Reshaping a nanobody against a bacterial antitoxin

The nanobody covers a mostly helical surface of a bacterial antitoxin, where hydrophobic and aromatic side chains lie beside a run of acidic ones.

Target sequence: MAEVTIKIPDDIKDILGEINEMIYVEAVKEIARKKITYVQRRLKEMRKKIAIYEAKYGKSYGEFSQNVPDTLKGHDDWIEWSYLVDIADELAKKIEKLRFLIG

Starting binder: EVQLVESGGGLVQPGGSLRLSCAASGYTVSENVNGWYRQAPGKGREFVAAINRRGTTLYADSVKGRFTISRDNSKNTVYLQMNSLRAEDTAVYYCAAFVVDPEPRFYWGQGTQVTVSS

Folding the sequences together gives this model.
Amino acid sequence: MAEVTIKIPDDIKDILGEINEMIYVEAVKEIARKKITYVQRRLKEMRKKIAIYEAKYGKSYGEFSQNVPDTLKGHDDWIEWSYLVDIADELAKKIEKLRFLIG
Amino acid sequence: EVQLVESGGGLVQPGGSLRLSCAASGYTVSENVNGWYRQAPGKGREFVAAINRRGTTLYADSVKGRFTISRDNSKNTVYLQMNSLRAEDTAVYYCAAFVVDPEPRFYWGQGTQVTVSS
């Protein structure tokens, strides 16, 4: 069991001491549920942009980055595509963490 | 207010070396994609090198093995080490960044002149 410190208003402190300790866990879980929906929407948007590049080159980012065309367009696309992949990975990991909080 | 300020350009003999610096402000270099482009007189802009958030680098074929892009996150600065310079490397070199703010776009410095001449 880990300890987390939070700030609460003084005028409700005594009431919170009377309430089941599980209320703090339930509040975290509720916030996590709402946040998952938002992050999932953002991830879908990033994956849509990634899919455009996958269709354009007929390959995955990993395959593309191994033999990027030696052209201005190929290099510019690598820059944008590499950024999108990194952000999508970061968002996917955030969803995993939020799901763990819910149980 | 993303700003990119290049320095380190100059006149150098063939076979020589220069190190270009790009001091960045208004964003974090390690969290974005940074690169170098160049433009020779009478030619279009040409990609030189880039480094992404994970530190993966990409080089134009014309500079592979001679140029190295790097960054110093503590100074928020991007570098281009240019070795074995040739006359065809003569150009204005531009620092570039791909930054989300709030939409993704490229930002450019004003450029620094590199001249390779006997």

Residues are numbered sequentially along each chain, not by an antibody scheme. The target's Trp78, Ile79 and Tyr83 form the hydrophobic centre of the site, and its Asp86, Asp89 and Glu90 form an acidic edge. Each mutant makes swaps in the working design, the best binder so far. All structures and binding effects here are computed, and would need experiments to confirm them.

1. True or false: Arg53Gln, Leu58Ile and Tyr59Pro together weaken binding? True, predicted binding is far weaker, and the starting design stays. In the binder's CDR2, Arg53 forms a salt bridge with target Glu90, and Leu58 rests against target Val68, His75 and Trp78. The mutant cannot be placed reliably, so the lost charge and a backbone strained by proline are only possible causes.

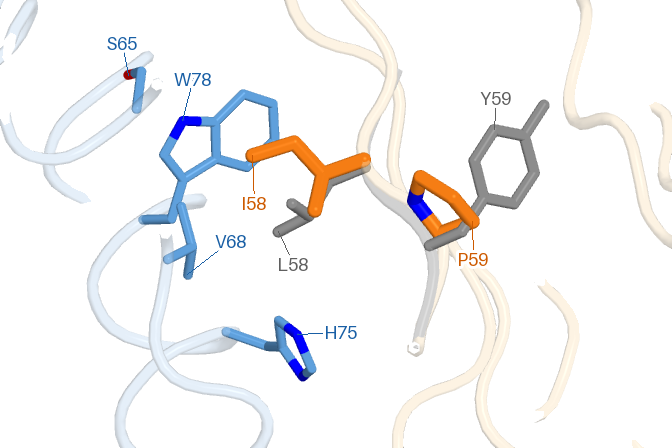
Leu58Ile and Tyr59Pro, with old side chains in gray, new ones in orange, and target Ser65, Val68, His75 and Trp78 in blue. Throughout, dashed lines are the polar contacts of just the one model drawn; some don't hold up in repeat predictions, and the text doesn't count them.

2. Do Asn32Ile, Leu58Phe and Tyr59Gly hurt or help? They hurt predicted binding badly and are dropped. Binder Asn32 and Tyr59 only graze the target, while Leu58 sits against its Trp78. No dependable complex emerges, but phenylalanine may crowd that spot, and glycine may loosen CDR2.

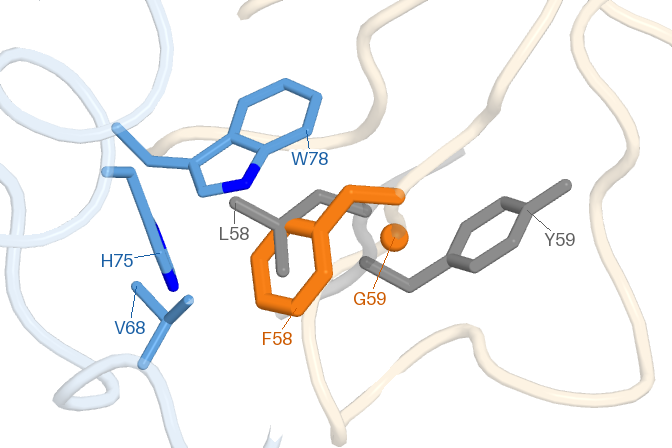
Leu58Phe and Tyr59Gly beside target Val68, His75 and Trp78.

3. Is my colleague right that Leu58Val with Phe98Tyr binds more poorly? No, it is predicted to bind more strongly and becomes the working design. The smaller Val58 keeps target Val68 and Trp78 but releases His75. In CDR3, Tyr98 covers target Ile79, Glu80 and Tyr83 as phenylalanine does, while adding a polar hydroxyl, and binder Phe106 now reaches Glu80 too. Either swap could account for the gain.

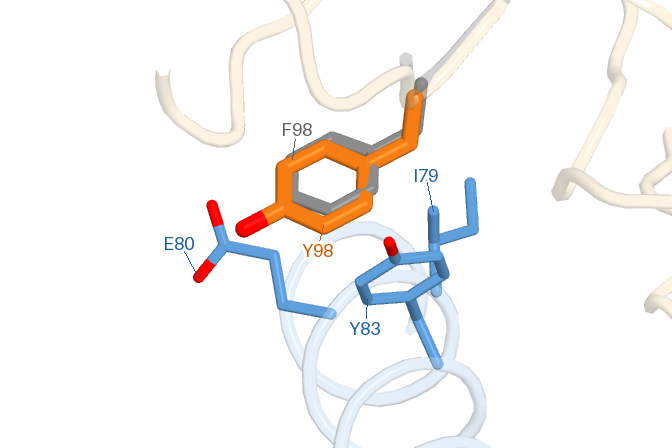
Phe98Tyr beside target Ile79, Glu80 and Tyr83.

4. True or false: Arg54His with Tyr98Glu makes a weaker binder? True, far weaker in the prediction, and neither is kept. Binder Arg54 pairs with target Asp86 and Asp89, which a mostly neutral histidine would do poorly. Glu98 would replace a ring with negative charge near target Glu80. Both explanations are inferences, since the mutant's position is uncertain.

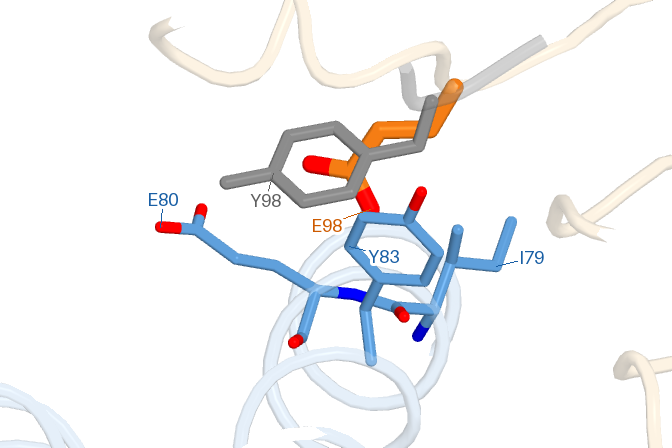
Tyr98Glu with target Ile79, Glu80 and Tyr83.

5. Would you say Asn52Thr with Tyr59Gln hurts or helps? It greatly hurts computed binding, so the working design stands. Thr52 still touches target Trp78 but lacks asparagine's hydrogen bond to Ser82, while Gln59, like tyrosine, only brushes target His75. Binder Val33 and Thr56 also lose target Tyr83 and Trp78 respectively, suggesting a wider disturbance.

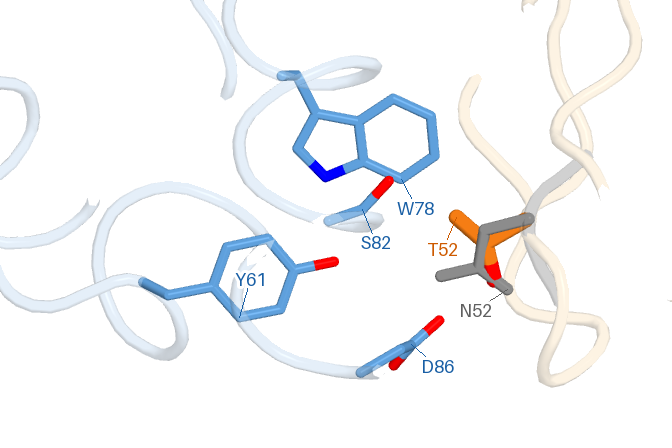
Asn52Thr among target Tyr61, Trp78, Ser82 and Asp86.

6. Does Arg53Pro with Tyr98Phe bind more poorly, as my colleague thinks? Yes, predicted binding falls steeply, and the mutant is set aside. Pro53 still touches target Asp86 but gives up arginine's contact with Tyr83 and salt bridge to Glu90. Phe98 keeps the same partners as tyrosine, so proline seems the likelier cause, despite some new contacts elsewhere.

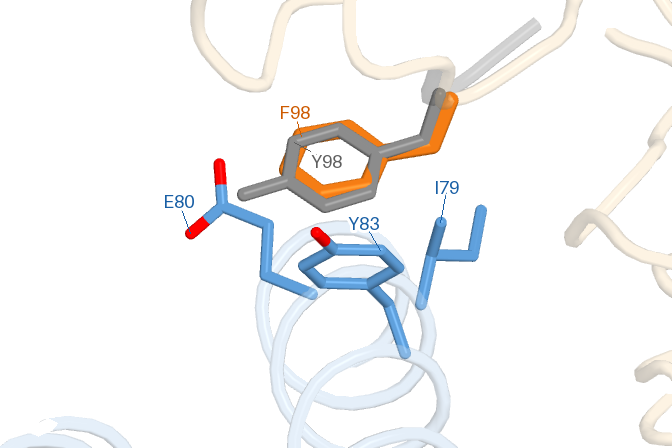
Tyr98Phe beside target Ile79, Glu80 and Tyr83.

7. True or false: Asn32Asp with Val58Tyr weakens the binder's hold? True, by a wide predicted margin, and both are discarded. Binder Val58 fits against target Val68 and Trp78, where tyrosine may be too bulky, and Asp32 brings negative charge toward an acidic surface. There is no trustworthy model of the complex to check either idea.

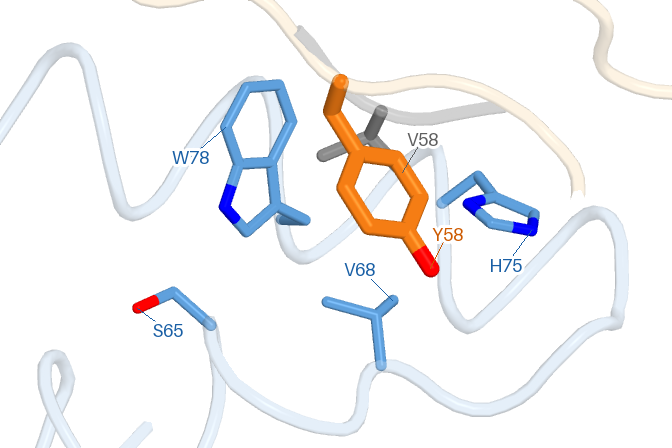
Val58Tyr with target Ser65, Val68, His75 and Trp78.

8. Do Glu31Asn and Arg54Leu hurt or help? They hurt modelled binding and are not kept. Leu54 lies against target Asp86 but cannot form arginine's salt bridges to Asp86 and Asp89, a plausible cost. In CDR1, Asn31 loses glutamate's faint touch on target Tyr83, and binder Val33 and Arg53 also leave that ring.

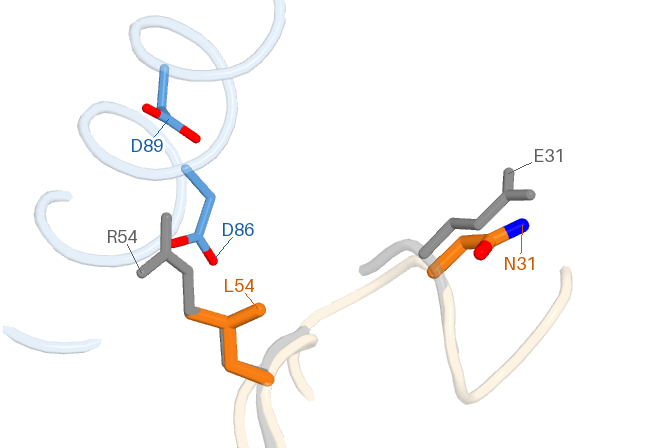
Arg54Leu and Glu31Asn, shown with target Asp86 and Asp89.

9. My colleague expects poorer binding from Asn32Trp with Phe106Asn; do you agree? No, predicted binding is comparable, and the working design stays. Trp32, like asparagine, only skims target Tyr83, and Asn106 gives up phenylalanine's contacts with target Ile79 and Glu80. New hydrogen bonds may compensate: one joins binder Tyr98 to target Glu80, and a backbone bond joins binder Tyr59 to target His75.

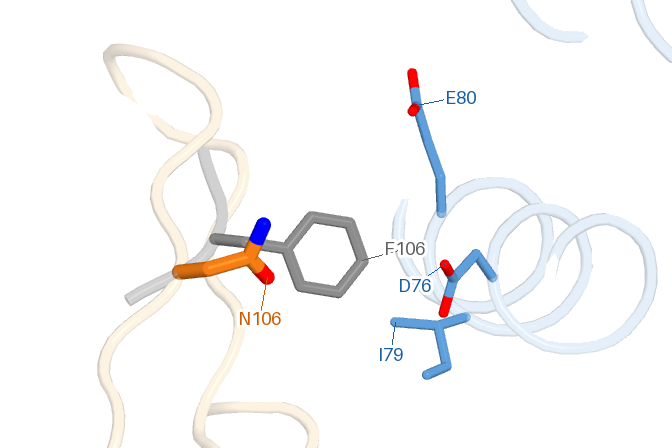
Phe106Asn with target Asp76, Ile79 and Glu80.

10. True or false: Asn52Leu with Phe106Leu weakens binding? True, the computed loss is large, and neither carries forward. The mutant finds no reliable placement, but Leu52 cannot reproduce asparagine's hydrogen bond to target Ser82. Since the previous mutant tolerates losing the binder's Phe106 ring, position 52 is the stronger suspect.

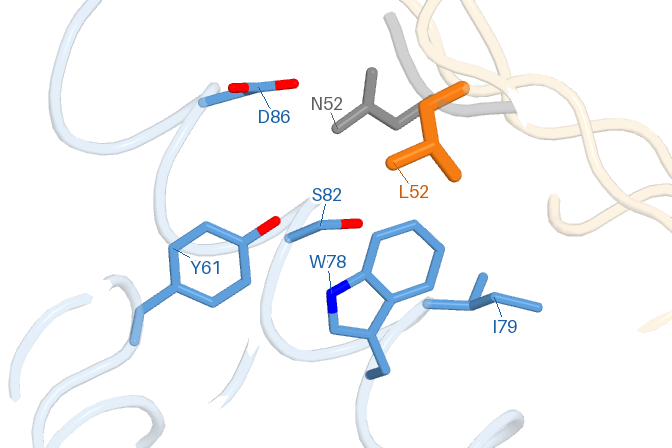
Asn52Leu among target Tyr61, Trp78 and Ser82.

11. Can you say whether Asn52Phe with Tyr59Arg hurts or helps? It hurts predicted binding severely and is dropped. Phe52 presses against target Trp78 and Ser82 without the hydrogen bond, and Arg59 finds no lasting partner. Binder Ala50 and Thr56 lose target Trp78, and binder Val58 loses target Val68, as though the new ring pushes CDR2 away.

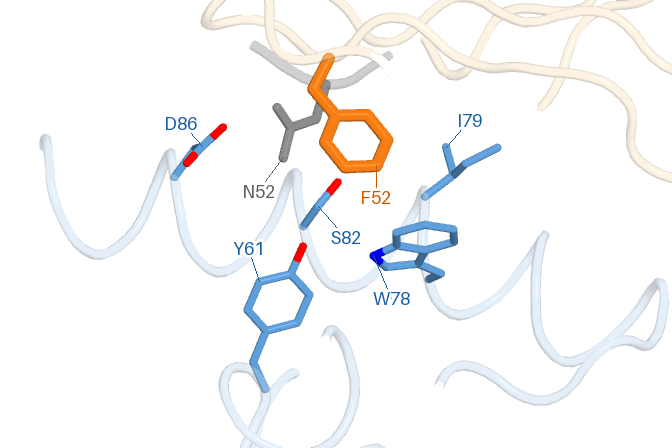
Asn52Phe among target Tyr61, Trp78 and Ser82.

12. Is it true, as my colleague suspects, that Val33Ser with Tyr59His binds more poorly? Yes, modelled binding is weaker, so the working design remains. Binder Val33 nestles against target Ile79 and Tyr83, whereas the small, polar serine hardly reaches Ile79. His59 stays as marginal as tyrosine. Binder Arg53 gains a salt bridge to target Asp86, but this apparently cannot offset the lost packing.

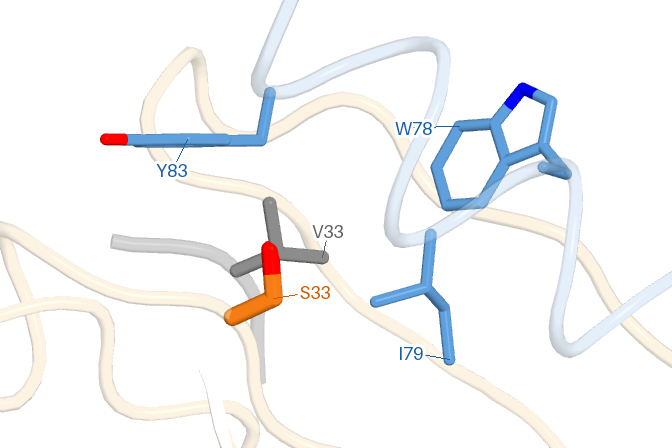
Val33Ser beside target Trp78, Ile79 and Tyr83.

13. True or false: Asn32Glu with Tyr59Asp makes a weaker binder? True, it is predicted to be weaker and is not kept. Glu32 turns a glancing touch on target Tyr83 into packing and a hydrogen bond, Asp59 remains peripheral, and binder Phe106 loses target Glu80. These contacts do not clearly explain the decline; the acidic target may repel the added carboxylates.

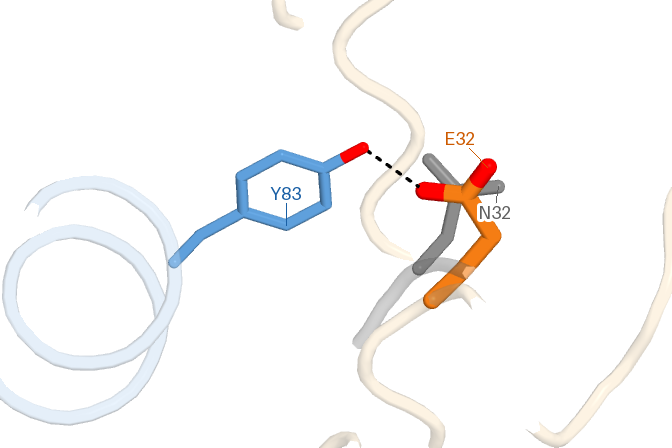
Asn32Glu beside target Tyr83.

14. Do Tyr59Thr and Tyr98Asn hurt or help? They hurt computed binding sharply, and both are left behind. Binder Tyr59 scarcely meets the target, but Tyr98 spans its Ile79, Glu80 and Tyr83. Asparagine is probably too small and polar to do the same, though the mutant's contacts cannot be assigned with confidence.

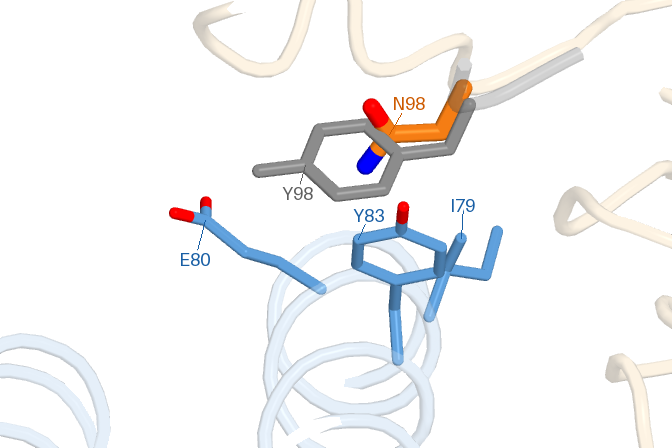
Tyr98Asn with target Ile79, Glu80 and Tyr83.

15. Would you side with my colleague, who thinks Arg54Ile with Tyr98Thr binds more poorly? Yes, far more poorly by prediction, leaving the working design unchanged. No convincing bound arrangement appears. Isoleucine removes the charge that pairs with target Asp86 and Asp89, and threonine removes the ring lying on target Ile79 and Tyr83, so both regions probably suffer.

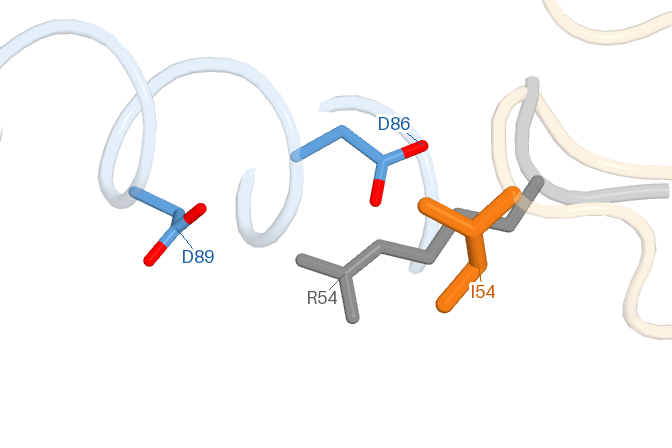
Arg54Ile with target Asp86 and Asp89.

16. True or false: Glu31Asp with Val100Lys weakens binding? False, predicted binding strengthens, and this becomes the working design. Asp31, like glutamate, only grazes target Tyr83. In CDR3, Lys100 loses valine's contact with that ring and sits near the like-charged target Arg42, while binder Pro104 now rests on target Tyr83. The contacts leave the gain largely unexplained, though extra positive charge may suit the acidic site as a whole.

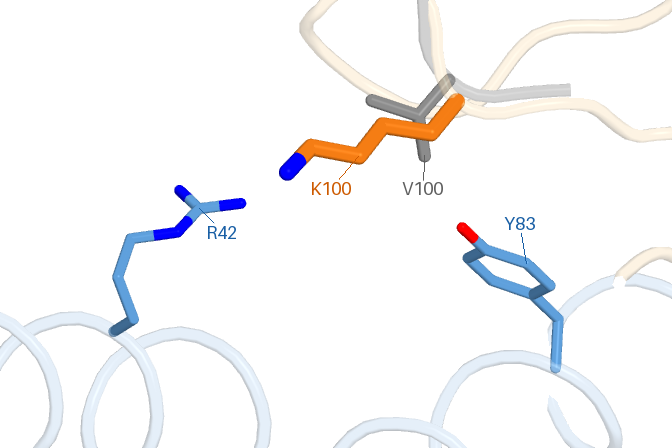
Val100Lys with target Arg42 and Tyr83.

17. Does Ala50Gln with Arg53His hurt or help? It hurts modelled binding greatly and is discarded. Binder Ala50 faces target Trp78 and Ile79, a hydrophobic spot that may disfavor a polar amide, and His53 would probably lose the salt bridge to target Glu90. The mutant's placement is too uncertain to tell which matters more.

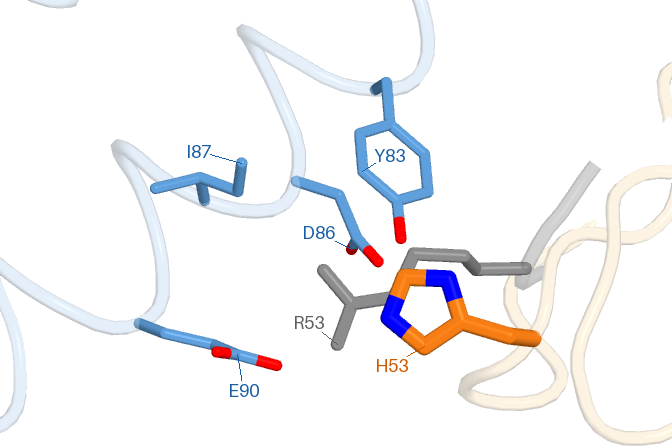
Arg53His with target Tyr83, Asp86, Ile87 and Glu90.

18. Is my colleague right that the mutant with Val33Ile, Ala50Met and Lys100Tyr binds more poorly? No, it is predicted to bind more strongly, and all three swaps are kept. Ile33 holds target Ile79 but leaves Tyr83, and Met50 offers more hydrophobic surface to target Trp78 and Ile79. Tyr100 removes the charge near target Arg42, lies against Tyr83 and Asp86, and hydrogen bonds to the latter. Binder Asn52 and Tyr98 gain hydrogen bonds to target Tyr61 and Glu80 respectively, although framework Tyr37 loses target Leu72 and Asp76. No single swap can take the credit.

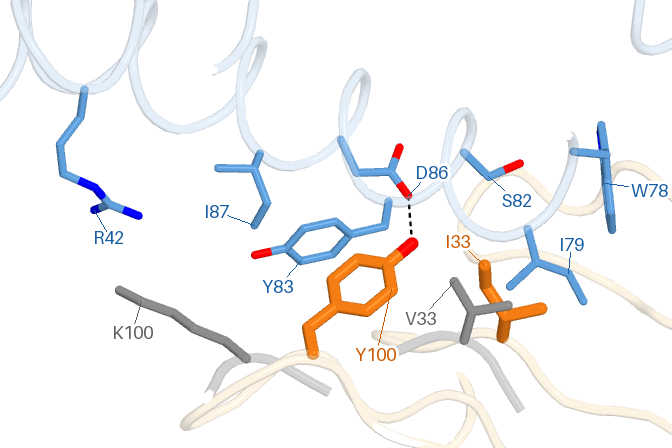
Val33Ile and Lys100Tyr with target Arg42, Ile79, Tyr83 and Asp86.

This last mutant is the best design overall, with far better predicted binding than the start. It differs from the starting binder by Glu31Asp, Val33Ile, Ala50Met, Leu58Val, Phe98Tyr and Val100Tyr.

Final binder: EVQLVESGGGLVQPGGSLRLSCAASGYTVSDNINGWYRQAPGKGREFVAMINRRGTTVYADSVKGRFTISRDNSKNTVYLQMNSLRAEDTAVYYCAAYVYDPEPRFYWGQGTQVTVSS

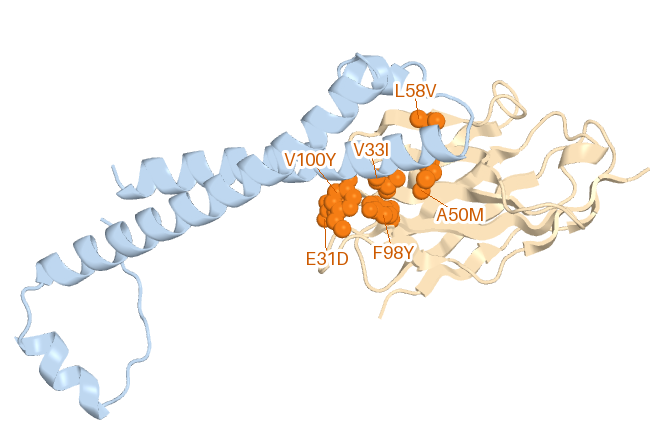
The whole final complex, with the target in pale blue, the binder in pale orange, and side chains that differ from the start as orange spheres.

What does this target want from a binder? The predictions favor hydrophobic cover for its Trp78, Ile79 and Tyr83: nonpolar side chains at binder positions 33 and 50, and tyrosines at 98 and 100, whose rings pack while hydrogen bonds reach the neighboring acids. They favor arginines at binder positions 53 and 54, facing target Asp86, Asp89 and Glu90. Binder position 52 does best as asparagine, bonded to target Ser82, and position 58 as a compact valine beside target Val68 and Trp78.

The predictions disfavor replacing either arginine or Asn52, losing the ring at 98, placing a ring at 58, making 33 or 50 polar, and adding an acid at 32. Every mutant that replaces binder Tyr59 also fares worse, despite that residue's minimal contact with the target. Because the swaps always come in groups, these preferences are inferences from combined effects.